Target, an Smr domain-containing protein from Eubacteriales: MINRMDRVKRYGLDLSVDIHGMRAYAARCLLVQLLPLAARDRDAKVLIVIHGFHSGTVLRDMVRKELKSPFIKERRPGMTDGQTILVLNKKKQGPYL

Starting design, a three-helix minibinder of 63 residues: DIDDLFYAAYEAKSEETLRPIFEELEEILLKEASEDDPEEVKEFMREFFTEFEEWIREREEQQ

Here is the predicted structure of the unmutated complex.
């Protein structure tokens, strides 16, 4: 099953999701579902994506270069090569955006 | 491009617009998930489509 919302955790006031070990299509679908929910979250300003890089860079490249969403304002490298910070576009929570 | 389709799905304002986007997405995902049971992919796509329909309805209710 592709729906892995159990991988989503609160990280301080923000949110994190651990997609390491997932196949790229499944991780993509999870992020597509998660991003609007994260943008609606009262407290979160970023979504921290934990993707890894040791077994290959497919997930990192998907998150950093390929994924397109109106809910992503900016992409920043995380504290390690295995993380990416997605700055959330809080203005894209509804059809008015 | 699968990412362009997801972007368009986020911006869809009606089921009529959303449905053909998801039909293309399903075709792509069935190819990319060829190692998975295609019926599981189809079931996920139905649930995913329903989530986006709910997003459309919610936006309409908020005015």
């Amino acid at each position: 099953m592709i729906n892995r919302m159990d991988r989503v955790k609160r990280y301080g006031l923000d949110l994190s999701v651990d997609i390491h070990g997932m196949r790229a299509y499944a991780a993509r679908c999870l992020l597509v579902q998660l991003l609007p929910l994260a943008a609606r979250d009262r407290d979160a300003k970023v979504l921290i994506v934990i993707h890894g890089f040791h077994s290959g860079t497919v997930l990192r490249d998907m998150v950093r270069k390929e994924l397109k969403s109106p809910f992503i304002k900016e992409r920043r490298p995380g504290m390690t090569d295995g993380q990416t910070i997605l700055v959330l576009n809080k203005k894209k929570q509804g059809p008015y955006l | 491009d699968i990412d362009d389709l997801f972007y368009a799905a986020y911006e869809a304002k009606s089921e009529e617009t959303l449905r053909p986007i998801f039909e293309e997405l399903e075709e792509i995902l069935l190819k990319e998930a060829s190692e998975d049971d295609p019926e599981e992919v189809k079931e996920f796509m139905r649930e995913f489509f329903t989530e986006f329909e709910e997003w459309i309805r919610e936006r309409e209710e908020q005015q």

The site on the target centres on a helical stretch bearing Tyr25, Cys29, Val32, Gln33 and Pro36, next to a loop running from Lys68 to Phe71. Arg23, Arg28, Arg40 and Lys68 add positive charge around this largely nonpolar surface. The binder lays its first helix against the loop and Val32, its second against Tyr25, and its third along the stretch from Cys29 to Arg40.

All structures and binding effects described here are computed, not measured. Each step mutates the reference, meaning the best design so far, and is compared with it.

Step 1 combines p.Glu51Thr and p.Gln62Ser, and the variant's predicted grip on the target is about as tight as before. Binder Glu51 hydrogen-bonds to target Gln33, whereas the shorter threonine finds no steady partner here. Binder Ser62 only grazes target Leu97, and binder Trp55 gains packing against target Gln33. The lost hydrogen bond appears to be either minor or compensated. The starting design remains the reference.

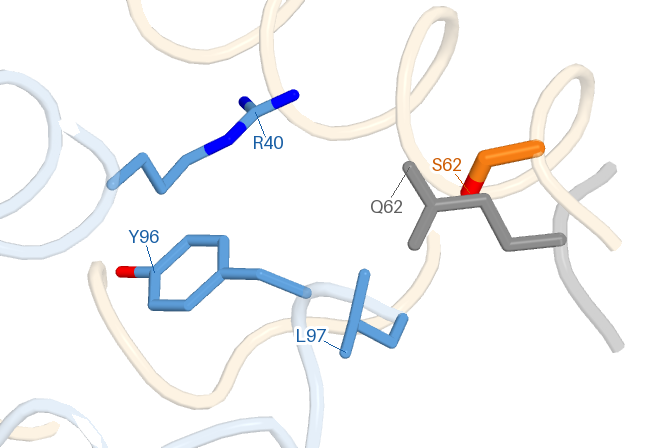
Close-up of p.Gln62Ser, with the old side chain in gray, the new one in orange, and target Arg40, Tyr96 and Leu97 in blue. Each close-up shows one of several predicted models, with close polar atoms joined by dashes; some don't hold up in repeat predictions, and the text doesn't count them.

In step 2 the binder is changed by p.Asp4Met and p.Glu58Trp, and what follows for predicted binding is severe impairment. In the reference, binder Asp4 and Glu58 form salt bridges with target Lys68 and Arg40, respectively. Neither replacement carries a charge, a plausible cause, though the variant cannot be placed reliably on the target and its contacts are unknown. Both mutations are dropped.

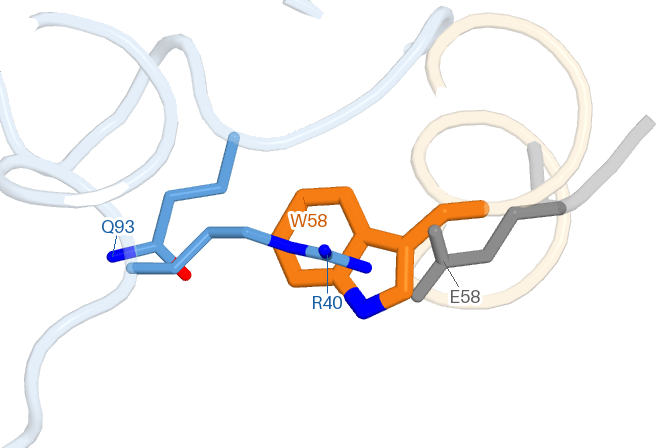
The p.Glu58Trp mutation near target Arg40 and Gln93, with the variant laid onto the reference pose.

Engineered into the reference in step 3, p.Tyr10Trp and p.Asp36Gln greatly loosen modelled binding. Binder Tyr10 sits among target Val32, Pro36, Ser69, Pro70 and Phe71 and hydrogen-bonds to the Val32 backbone, while binder Asp36 pairs with target Arg23 and hydrogen-bonds to Tyr25. No trustworthy pose emerges for the variant. Tryptophan is bulkier and lacks the hydroxyl, and glutamine lacks the charge, so either could be responsible. Neither is kept.

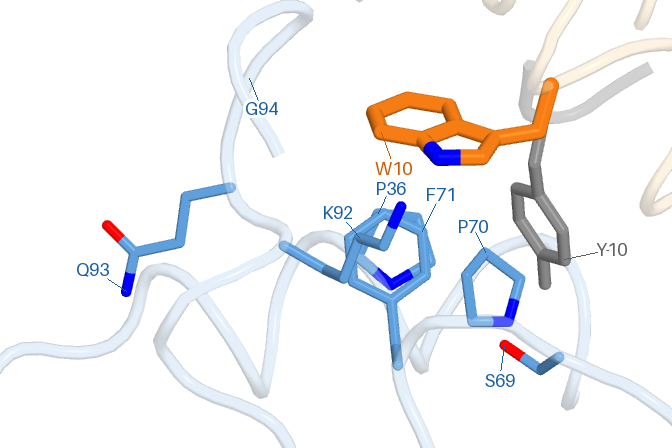
The p.Tyr10Trp mutation, overlaid on the reference pose, with target residues including Pro36, Ser69, Pro70 and Phe71.

Computationally, the step 4 binder, carrying p.Arg59Gln and p.Gln63Arg, binds unfavorably compared with the reference. Binder position 59 trades packing against target Pro95 for a hydrogen bond to Arg40, and position 63 has no steady contact in either form. Elsewhere the binder gains packing around target Tyr25, but its Glu35 loses the salt bridge to target Arg23 and its Asp4 no longer rests against target Lys68. The losses may outweigh the gains, and the reference stands.

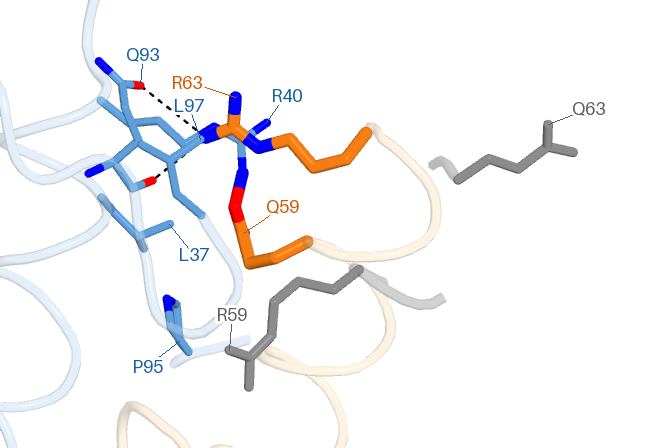
The p.Arg59Gln and p.Gln63Arg mutations with target residues including Arg40 and Pro95, the old binder laid onto the new pose.

Given p.Ile2Val and p.Asp36Glu in step 5, predicted binding rises. Binder Val2 leans on target Arg28 just as isoleucine does. In the binder's loop, Glu36 keeps the hydrogen bond to target Tyr25 and adds packing against it, although the salt bridge to target Arg23 is lost. Neighbouring binder Glu35 also engages that tyrosine, suggesting that the longer side chain helps the loop settle around the ring. Both mutations enter the reference.

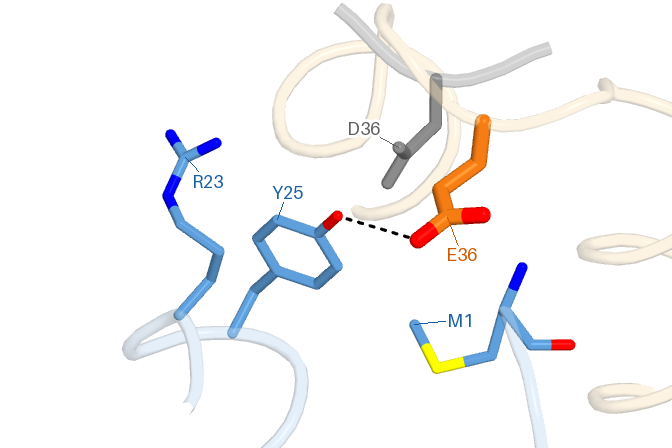
Close-up of p.Asp36Glu with target Met1, Arg23 and Tyr25.

Carrying p.Leu29Val and p.Glu51Thr, the step 6 binder is predicted to bind better than the reference. The smaller binder Val29 keeps touching target Tyr25 but leaves Cys29, and the pose shifts. Where binder Glu51 only brushes target Gln33, Thr51 hydrogen-bonds to it and to the target's Met1 backbone. Binder Phe6 reaches target Cys29, and binder Glu36 pairs with target Arg23. The same threonine has no steady contact in step 1, so its role probably depends on the surrounding residues and pose. Both mutations are carried forward.

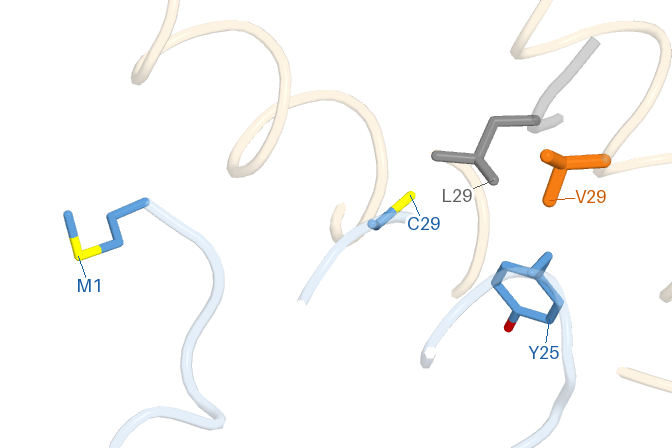
Close-up of p.Leu29Val with target Met1, Tyr25 and Cys29.

Step 7 combines p.Tyr7Met and p.Glu32Ser, and the variant's computed grip is far looser than before. Binder Tyr7 spans target Lys68, Ser69 and Pro70, while methionine reaches only Pro70. Binder Ser32 lacks the backbone hydrogen bond that Glu32 makes with target Arg23. A broad ring may cover the target loop better than a flexible chain, though the two mutations are not separated. Neither is retained.

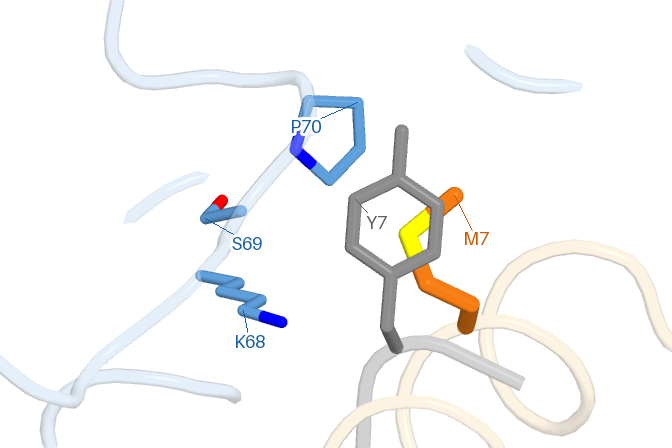
Close-up of p.Tyr7Met with target Lys68, Ser69 and Pro70.

In step 8 the binder is changed by p.Phe44Ile and p.Arg57Val, and the expected result is impaired binding. Phe44, on the binder's third helix, lies against target Ile2, Arg4, Tyr25, Ala26 and Cys29. Isoleucine keeps the helical partners but misses Ile2 and Arg4. Binder position 57 has no steady target contact either way, which makes the lost ring the likelier cause. The reference is unchanged.

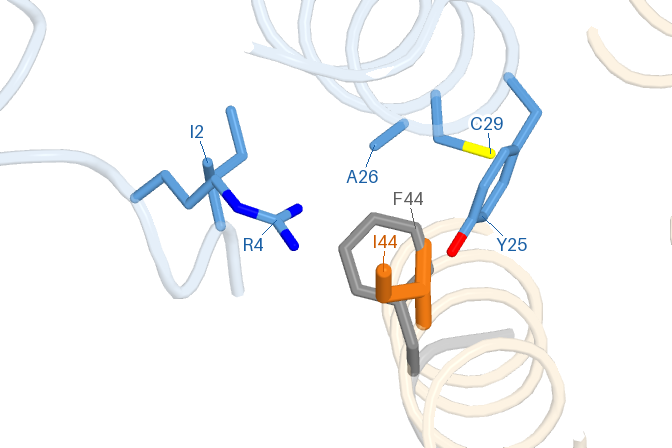
Close-up of p.Phe44Ile with target Ile2, Arg4, Tyr25, Ala26 and Cys29.

Engineered into the reference in step 9, p.Asp4Gly and p.Phe52Leu sharply loosen predicted binding. The mutations remove the acid that pairs with target Lys68 and the ring that rests on target Val32, and glycine may also destabilize the binder's first helix. The variant's placement is too uncertain to reveal new contacts. As in step 2, losing binder Asp4 accompanies a large decline, but again alongside another change. The pair is discarded.

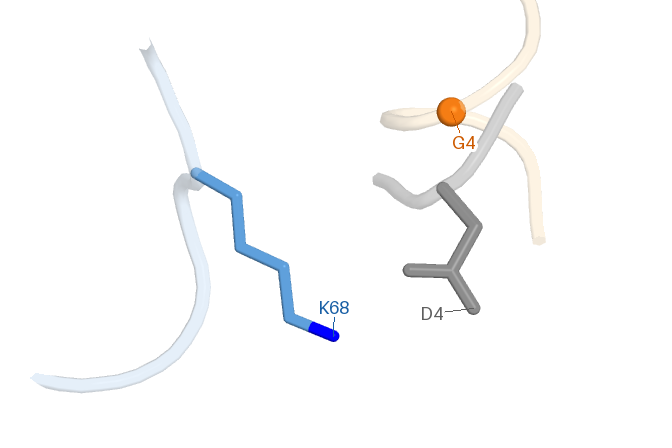
Close-up of p.Asp4Gly with target Lys68.

Computationally, the step 10 binder, carrying p.Phe48Leu and p.Arg59Tyr, binds less favorably than the reference. Binder Phe48 touches target Ile2, Cys29 and Val32, whereas leucine meets Val32 and Gln33. Binder position 59 moves from target Tyr96 to Gln93, Gly94 and Pro95. The pose shifts, and binder Asp1 loses its salt bridge to target Lys68. Leucine may fill the centre of the interface less fully than the ring does. Neither mutation is kept.

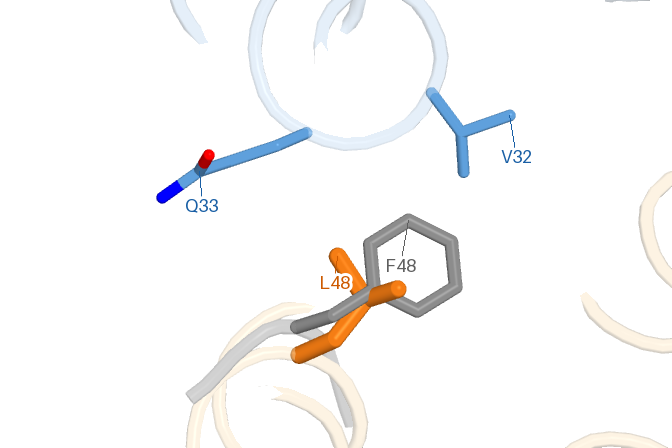
The p.Phe48Leu mutation with target Val32 and Gln33, the old binder laid onto the new pose.

Given p.Phe48Tyr and p.Thr51Met in step 11, modelled binding drops steeply. With no dependable structure for the variant, any explanation rests on the old contacts. Tyrosine would bring a hydroxyl into the nonpolar patch of target Ile2, Cys29 and Val32, and methionine lacks the hydroxyl of binder Thr51, which hydrogen-bonds to target Met1 and Gln33. The reference stands.

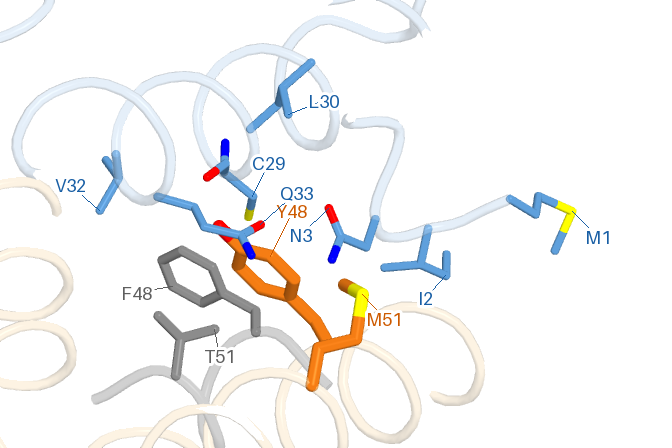
The p.Phe48Tyr and p.Thr51Met mutations with target residues including Met1, Ile2, Cys29, Val32 and Gln33.

Carrying p.Glu58Lys and p.Glu60Ser, the step 12 binder is predicted to bind far worse than the reference. Binder Glu58 only skims target Pro95 and Tyr96, and Glu60 and both replacements have no steady partner, so local contacts do not explain the result. The pose shifts, and binder Val2 leaves target Arg28. One possibility is that a less negative binder suits this positively charged site poorly. Both mutations are dropped.

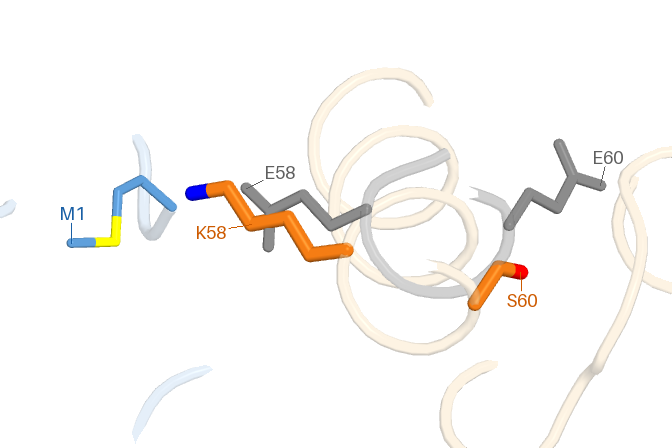
The p.Glu58Lys and p.Glu60Ser mutations with target Met1, the old binder laid onto the new pose.

Step 13 combines p.Glu36Trp and p.Thr51Lys, and the variant's predicted grip is much looser than before. In a shifted pose, binder Trp36 spreads over target Met1, Ile2, Tyr25, Ala26 and Cys29, but gives up the Arg23 salt bridge and the Tyr25 hydrogen bond. Binder Lys51 exchanges threonine's hydrogen bonds for contact with target Leu97. Binder Phe44 loses target Tyr25 and Ala26, so the tryptophan may be displacing useful packing. The pair is not retained.

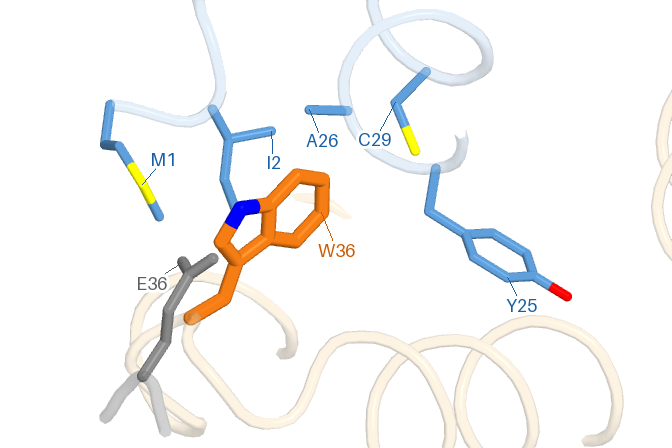
The p.Glu36Trp mutation with target Met1, Ile2, Tyr25, Ala26 and Cys29, the old binder laid onto the new pose.

In step 14 the binder is changed by p.Glu11Phe and p.Glu58Gly, and what follows is a large computed impairment. Both glutamates only graze the target's C-terminal tail, as does the new phenylalanine, and glycine has no steady partner. The pose shifts, but such faint contacts explain little. Lost negative charge, as in step 12, or a helix weakened by glycine could contribute. The reference is unchanged.

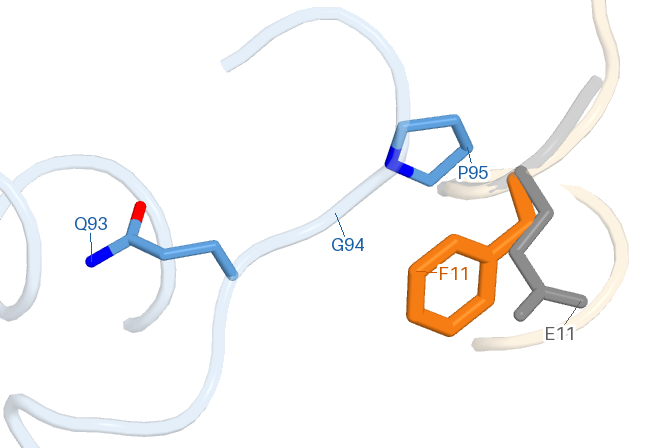
The p.Glu11Phe mutation with target Gln93, Gly94 and Pro95, the old binder laid onto the new pose.

Engineered into the reference in step 15, p.Tyr7Gln and p.Glu36Lys greatly loosen predicted binding. Binder Gln7, like methionine in step 7, retains only target Pro70. Binder Lys36 puts a positive charge beside target Arg23, turning a salt bridge into a likely repulsion, and no longer engages target Tyr25. The salt bridge between binder Asp4 and target Lys68 also disappears. Neither mutation is kept.

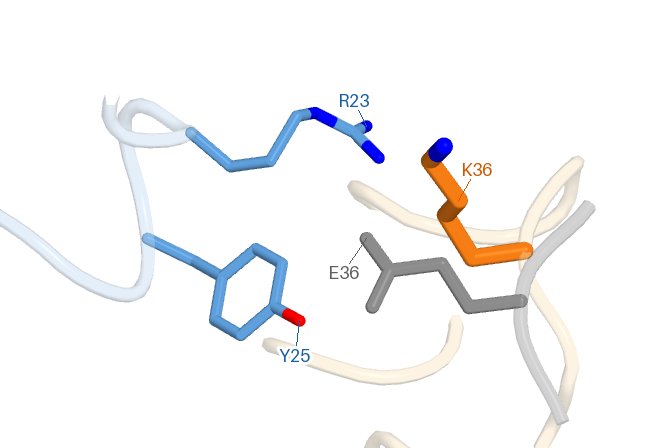
Close-up of p.Glu36Lys with target Arg23 and Tyr25.

Given p.Ala9Leu and p.Trp55Phe in step 16, predicted binding rises. Binder Ala9 has no steady target contact, and leucine just reaches target Tyr96. Binder Phe55 keeps tryptophan's packing against target Pro36 and Tyr96 while releasing Pro95. A larger aliphatic residue and a smaller ring may together fit better around Tyr96, though the contacts alone do not account for the gain. Both mutations enter the reference.

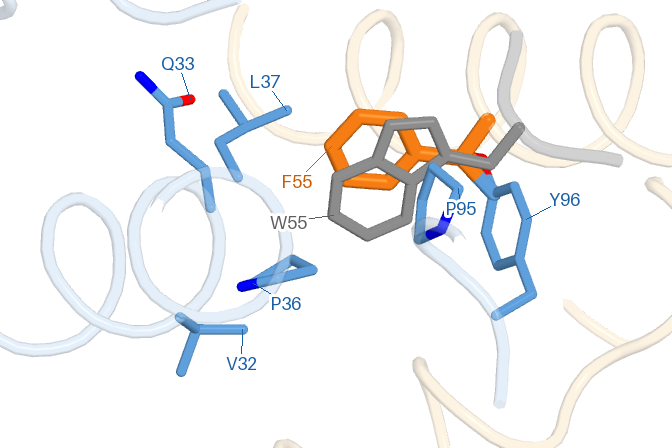
Close-up of p.Trp55Phe with target residues including Pro36, Pro95 and Tyr96.

The best design overall is that of step 16, which carries p.Ile2Val, p.Ala9Leu, p.Leu29Val, p.Asp36Glu, p.Glu51Thr and p.Trp55Phe. It is predicted to bind far better than the starting design, and its interface is modelled with confidence.

Final design: DVDDLFYALYEAKSEETLRPIFEELEEIVLKEASEEDPEEVKEFMREFFTTFEEFIREREEQQ

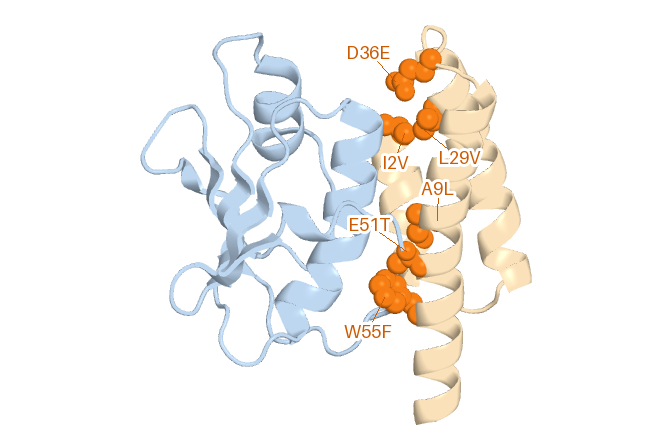
The whole final complex, with the target in pale blue, the binder in pale orange, and side chains that differ from the start as orange spheres.

Against this target, the predictions favor an aromatic centre with acidic edges, although paired mutations make each position's preference an inference. Binder Phe6, Phe44, Phe48 and Phe52 cover the surface around target Cys29 and Val32, and binder Phe55 meets target Pro36 and Tyr96. Tyrosines at binder positions 7 and 10 cover the target's Pro70 loop. At the edges, binder Asp1 and Asp4 pair with target Lys68, Asp3 with target Arg28, Glu35 and Glu36 with target Arg23, and Glu58 with target Arg40. The favored adjustments are modest: valines at binder positions 2 and 29, leucine at 9, a glutamate at 36 that also engages target Tyr25, and threonine at 51 where the pose lets it reach target Met1 and Gln33.

The predictions disfavor variants that remove or reverse the negative charge at binder positions 4, 36 or 58, take the ring from 7, 44, 48 or 52, or put glycine in a helix. Also best avoided, on the same paired evidence, are tryptophan at 10, tyrosine at 48, and methionine or lysine at 51.